Client: The target is the bacterial UPF0102 protein E6G46_02310.

Target sequence: MERRELGQIGESLAATYLAGCGWDIVDRNVRYREGEIDIVAARGGILAFVEVKTRRSVAFGSPAEAVTWRKQRRIRSLASRYLAEHHPRAHAIRFDVVDIARDRGGFLVTHLEGAF

Starting minibinder sequence: MRKLHPAEKTRLLLLEKFRLAQEEVDRRGLRGAGSVVELEVVIEVDGDDVTVTVDALSAEPRPKRR

Folding the sequences together gives this model.
């Protein structure tokens, strides 16, 4: 499976996971010049900016490995731009990670709520 | 009578199974900022037949590291 296809499967699975958990998928693949927001999701007054990580197997890295400080700053900056442009109804914002790892005949989905 | 493409069946089954897994996690009272929810997903496709299993492995506050 090529890296591009795995990434697309991972993002689709992450969106499906969030939707199944009752999140409204507000936006996906929001592109700015300085980067991209993978998923914007809303549930119960919380607006979550979700970074999707995809690993080709559970043996490579871990869901607990942090998004780098630089990537965190970039995601926070993109979120600020998104909020300024869209004015979504939310009482709180949150930054989540959904990690998708291929595991033999399936996937391990790990959701780090409020990861940073 | 229209047959669903295996990908469409998979998506619908995933939605239902994730909903059920989420209800179990919610029953346990372990969600919120700092929580880690881990699900094992198995998808089996045999021709037009699709089976999806989603099992919650853990739902706990994310460990803090220094």
């Amino acid at each position: 499976m090529e890296r591009r296809e795995l990434g697309q499967i991972g993002e689709s699975l992450a969106a499906t996971y969030l939707a199944g958990c009752g999140w409204d998928i507000v936006d996906r693949n929001v592109r700015y010049r300085e980067g991209e927001i993978d998923i914007v999701a809303a549930r119960g007054g919380i607006l979550a900016f979700v970074e999707v990580k995809t690993r080709r197997s559970v043996a490579f890295g871990s869901p607990a490995e942090a998004v780098t400080w630089r990537k965190q700053r970039r995601i926070r900056s993109l979120a600020s731009r998104y909020l300024a442009e869209h004015h979504p109804r939310a009482h709180a914002i949150r930054f989540d990670v959904v990690d998708i790892a291929r595991d033999r005949g399936g996937f391990l989905v790990t959701h780090l709520e409020g990861a940073f | 009578m229209r047959k669903l493409h295996p990908a469409e069946k998979t998506r619908l089954l995933l939605l239902e199974k994730f909903r059920l897994a989420q209800e179990e996690v919610d029953r346990r009272g372990l969600r919120g900022a700092g929580s880690v929810v881990e699900l094992e997903v198995v998808i089996e496709v045999d021709g037009d037949d699709v089976t999806v299993t989603v099992d919650a492995l853990s739902a706990e506050p994310r460990p803090k590291r220094r």

Consultant: The structures and binding outcomes here are all predictions, with no experimental measurements behind them.

Client: The binder's L39, on its first strand, rests against target Y17 and makes a backbone hydrogen bond with target V109. Does L39A give the target a stronger partner?

Consultant: No, a weaker one is predicted. A39 keeps the backbone bond but loses the contact with Y17, probably because a methyl group cannot reach the ring. The starting sequence remains the working design.

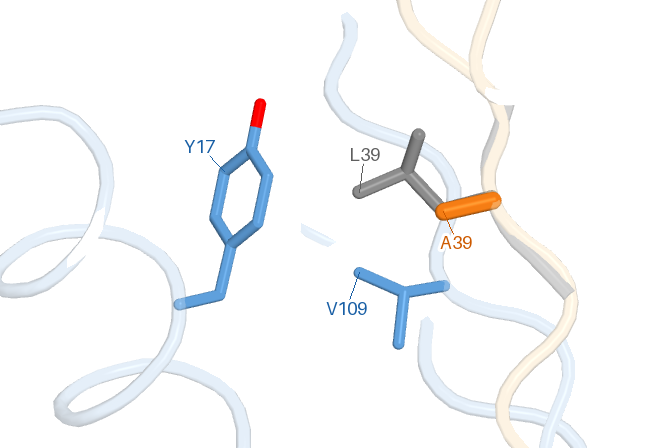
L39A beside target Y17 and V109, with the old side chain gray, the new one orange and target residues blue. The close-ups each come from a single predicted structure, whose polar contacts are dashed; the text goes by what most predictions agree on, which may be fewer bonds.

Client: On the same strand, V37 pairs with the backbone of target H111. Is V37N tolerated without loss of affinity?

Consultant: No, predicted affinity falls. N37 keeps the pairing and even adds a hydrogen bond to target Y17. That bond may not repay the cost of stripping water from a polar amide, so valine stays.

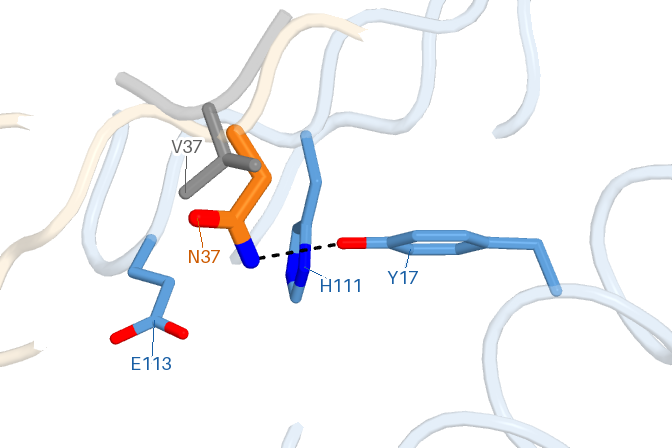
V37N with target Y17, H111 and E113.

Client: R31, in a binder loop, forms a salt bridge with target E113 but also lies near target R43. Judge R31S: does binding drop?

Consultant: No, it is predicted to climb. S31 only grazes E113, so the salt bridge is gone, but so is the positive charge beside R43. Relief of that repulsion plausibly outweighs the loss. R31S enters the working design.

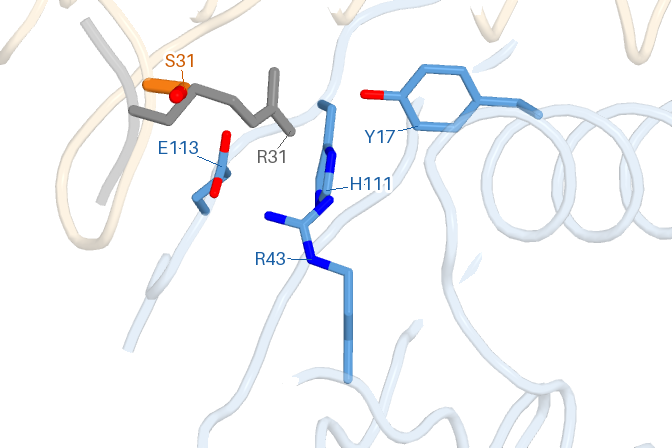
R31S with target Y17, R43, H111 and E113.

Client: The binder's V41 pairs its strand backbone with target F107. Does V41Q impair binding?

Consultant: Yes, severely in the prediction. This design has no reliable bound arrangement, so its contacts cannot be read. Valine's branched, nonpolar side chain favors a strand, and a flexible, polar glutamine may support the pairing less well. V41 stays.

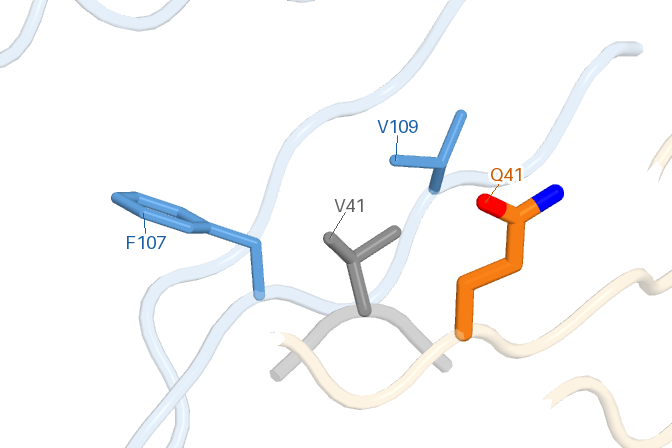
V41Q laid onto the working design's pose, with target F107 and V109.

Client: E60 and P61, on the binder's second strand, have no lasting contact with the target. How would E60Y+P61K change the interaction?

Consultant: It would be expected to strengthen it. Neither new residue settles against the target, but binder R62 gains hydrogen bonds to the backbone of target E113 and G114, and binder S35 gains packing against E113. The effect may be indirect, through repositioning of R62, and neither mutation can be credited alone. Both join R31S in the working design.

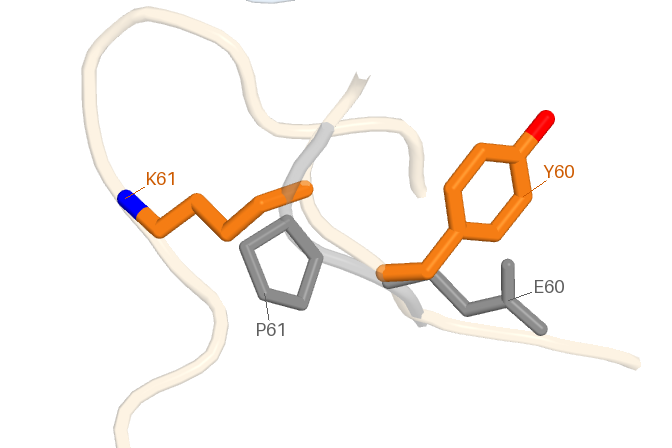
E60Y+P61K, with no target residue close enough to be drawn.

Client: On the binder's first strand, E38 just brushes target V109 and T110. Does E38Q make a stronger partner than the working design?

Consultant: No, an equivalent one is predicted. Q38 lies against target L108 and T110 and hydrogen-bonds to T110. These contacts bring no evident benefit, perhaps because the new bond merely replaces one with water. E38 is retained.

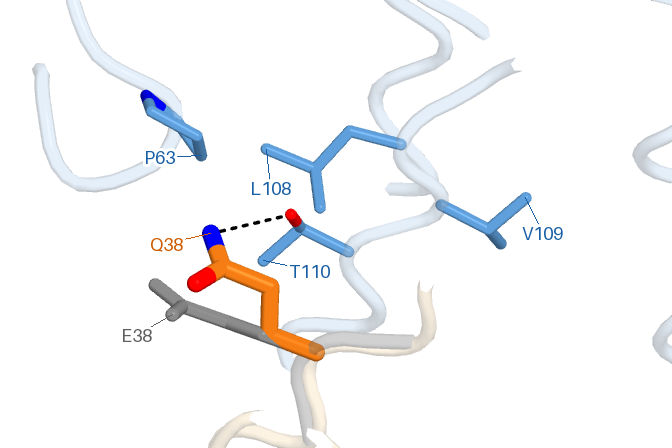
E38Q with target P63, L108, V109 and T110.

Client: The binder's loop residue S31 grazes target E113, and its strand residue I43 grazes target G105. Is S31N+I43H tolerated?

Consultant: Yes, with predicted affinity about unchanged. N31 still hardly reaches E113, while H43 forms a backbone hydrogen bond with G105. On the binder's helix, L14 and F18 leave target L13 for target F107, and F18 also meets target V109. This looks like an even exchange of contacts, and neither mutation is kept.

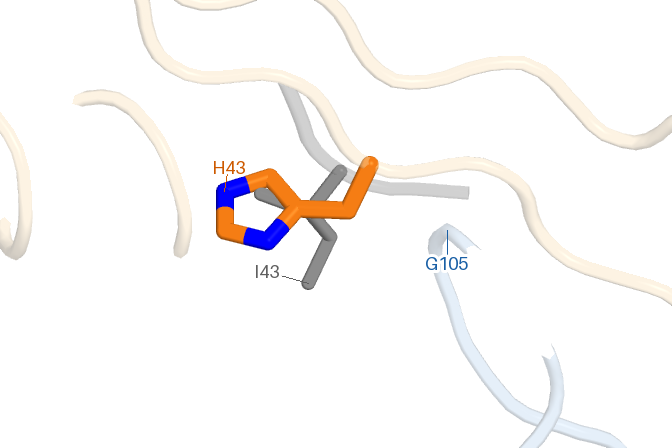
I43H with target G105.

Client: Q22, on the binder's helix, sits against target C21, while E40 on its first strand lies near the similarly charged target D103. Does binding drop with Q22I+E40V?

Consultant: Yes, predicted binding drops sharply, and no dependable complex emerges. Any relief of repulsion with D103 fails to carry the pair. One of these sites may need a polar side chain, but the two effects cannot be separated. Both mutations are set aside.

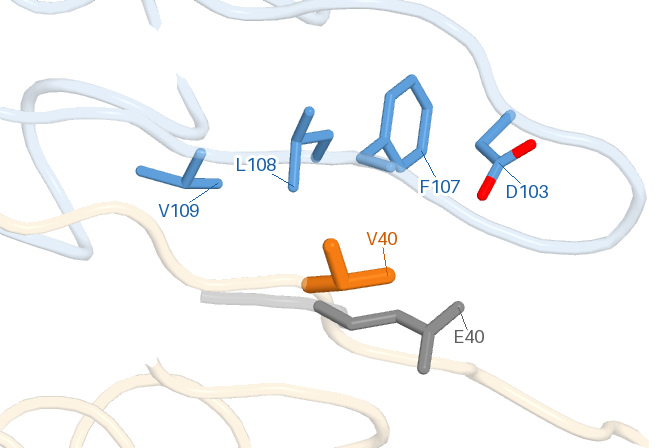
E40V laid onto the working design's pose, with target D103, F107, L108 and V109.

Client: A helical turn beyond Q22 and its contact with target C21, the binder's D26 forms a salt bridge with target R43. Does Q22H+D26E impair binding?

Consultant: No, modelled binding is left intact. H22 still touches C21 and adds a hydrogen bond to R43, while E26 has no stable target contact. The new bond may offset the lost salt bridge. The working design stays as it is.

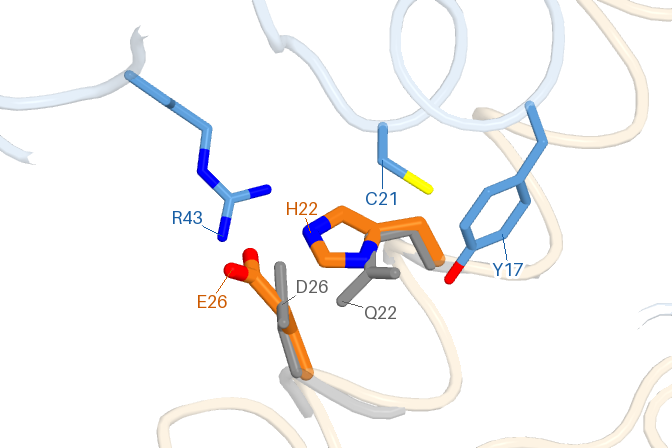
Q22H+D26E with target Y17, C21 and R43.

Client: How would Q22K, at that same contact with target C21, change the interaction?

Consultant: By the prediction, it likely wouldn't. K22 preserves the contact, although it brings a positive charge near target R43. A flexible lysine may be able to pack with its carbon chain while leaving its charge in water. Q22 is retained.

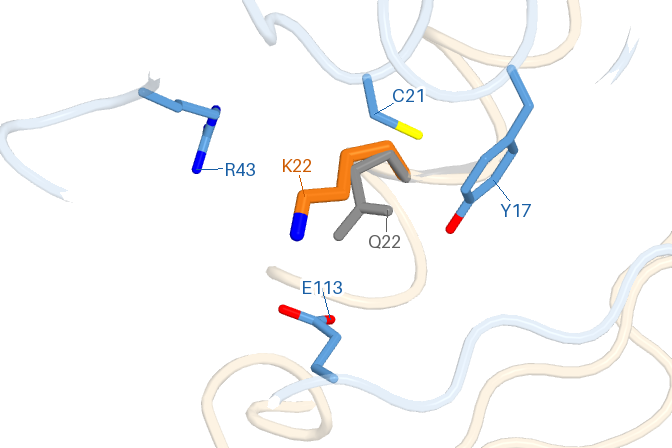
Q22K with target Y17, C21, R43 and E113.

Client: On the binder's helix, F18 nestles against target L13, T16, Y17 and G20, and R19 makes a backbone hydrogen bond with G20. Is F18W+R19L tolerated without loss of affinity?

Consultant: No, a large loss is predicted, and the binder cannot be placed with confidence. A bigger ring could crowd the target helix, although this pair alone cannot show which mutation is responsible. Neither is carried forward.

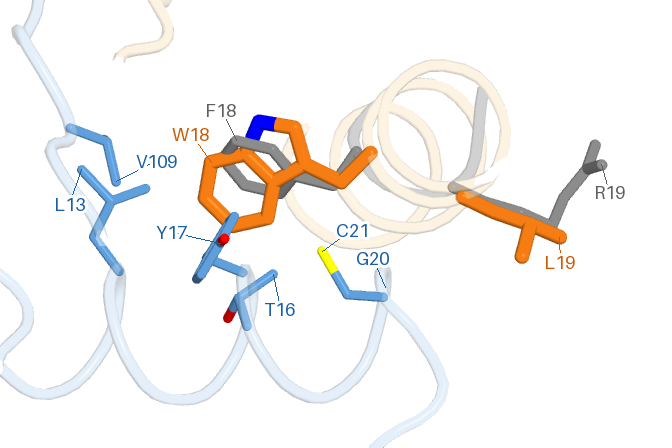
F18W+R19L with target L13, T16, Y17, G20, C21 and V109.

Client: Judge F18W alone, where the phenylalanine meets those four target residues: does binding drop?

Consultant: Yes, computed binding drops steeply. W18 touches the same four residues, but binder L14 loses its packing against target L13. The bulkier indole probably fits this surface poorly and disturbs its neighbor. This mutation is enough for a large predicted loss by itself, and F18 stays.

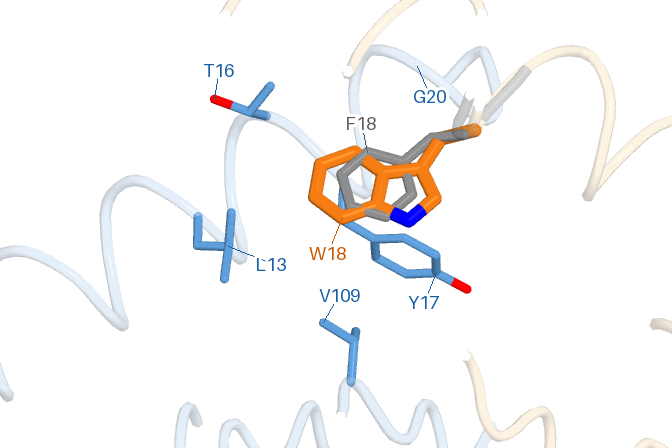
F18W with target L13, T16, Y17, G20 and V109.

Client: Does R19M, at the binder's backbone bond to target G20, impair binding?

Consultant: No, binding is predicted to remain intact. M19 makes only a glancing contact with G20, which suggests that neither the arginine's charge nor that bond is essential. With no gain, the mutation is left out.

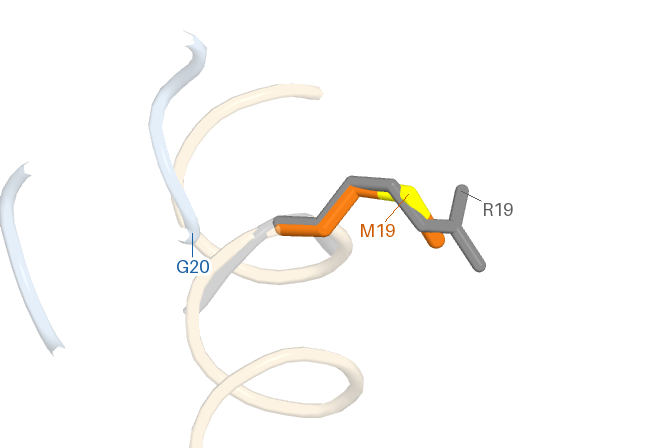
R19M with target G20.

Client: How would R19A, which removes most of that side chain beside target G20, change the interaction?

Consultant: It isn't expected to change it. A19 also just skims G20. Since arginine, methionine and alanine fare alike, side-chain length seems to matter little here. The working design keeps R19.

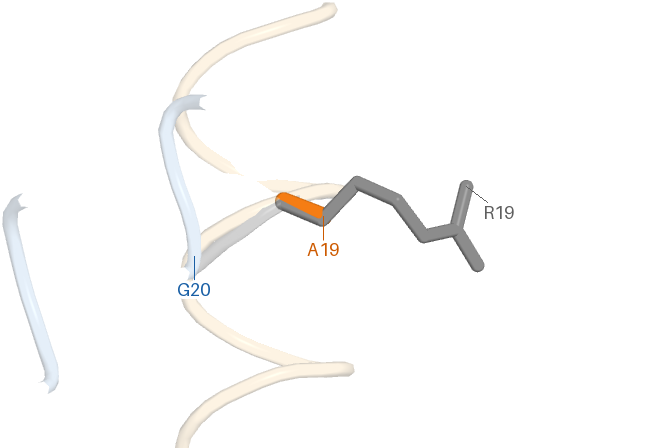
R19A with target G20.

Client: L14, on the binder's helix, rests on target L13 and T16, while binder L39 touches target Y17 and pairs with target V109. Does L14F+L39Y give the target a stronger partner?

Consultant: No, a far weaker one is predicted. Both new residues keep those contacts. Binder V36 even gains packing on target L112, and binder I43 gains a backbone bond to target G105 and contact with target F107. The contacts don't explain the loss. Two larger rings may strain the fit, but neither can be blamed alone, and both leucines stay.

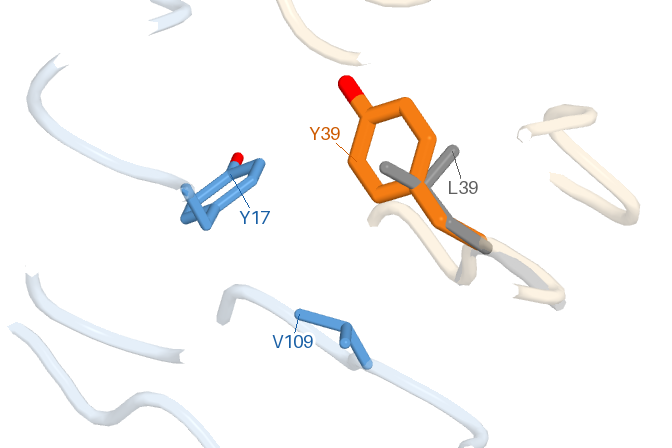
L39Y with target Y17 and V109.

Client: The binder's I43 makes only slight contact with target G105. Is I43V tolerated?

Consultant: Yes, with computed affinity about the same. V43 has no persistent target contact, and trimming one carbon probably costs little where there is so little contact to lose. I43 is retained.

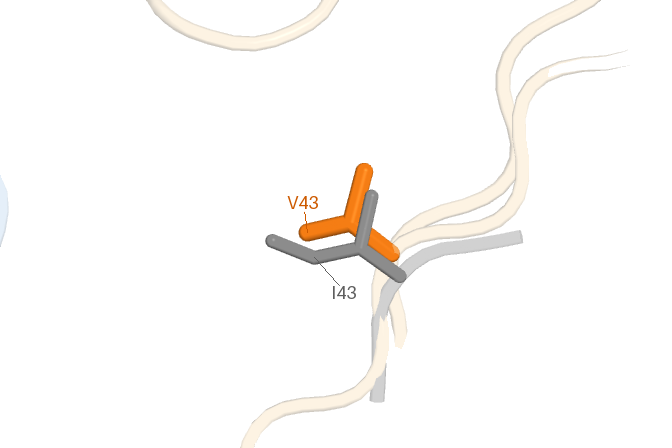
I43V, with no target residue close enough to be drawn.

Client: Which design is best overall?

Consultant: The one carrying R31S+E60Y+P61K. It is predicted to bind far better than the starting design, with a confidently modelled interface.

Its sequence: MRKLHPAEKTRLLLLEKFRLAQEEVDRRGLSGAGSVVELEVVIEVDGDDVTVTVDALSAYKRPKRR

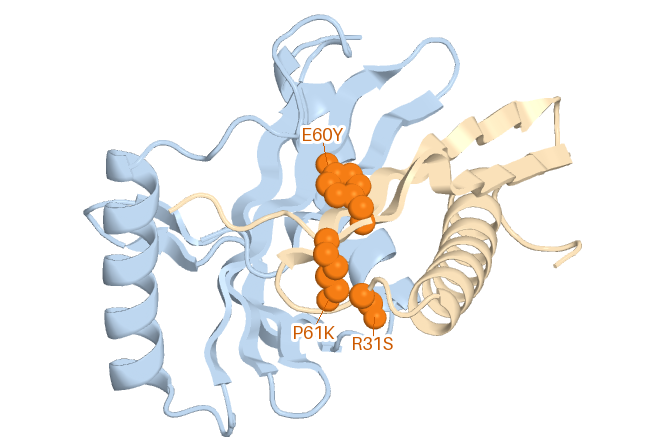
The whole final complex, with the target pale blue, the binder pale orange and the side chains of R31S+E60Y+P61K as orange spheres.

Client: What does this target want from a binder?

Consultant: The predictions favor a binder strand that pairs with the target's strand: G34 and S35 with target E113, V37 with target H111, L39 with target V109 and V41 with target F107. Although these bonds use the backbone, side chains matter. Valine is favored over the polar amides tried at 37 and 41, and leucine over alanine at 39, where it reaches target Y17.

They also favor a binder helix laying nonpolar L14, L15 and F18 against the target helix from L13 to G20, with phenylalanine rather than tryptophan at 18. Binder positions 19, 38 and 43 are more permissive, and 22 accepts lysine as well as glutamine. The pairs Q22I+E40V and L14F+L39Y are best avoided.

At the edge, the predictions prefer a small neutral residue to arginine at binder position 31, near target R43. They also favor Y60 with K61, alongside hydrogen bonds from binder R62 to the backbone of target E113 and G114. Extra contacts alone do not reliably improve predicted binding, so preserving the fit of the nonpolar side chains comes first.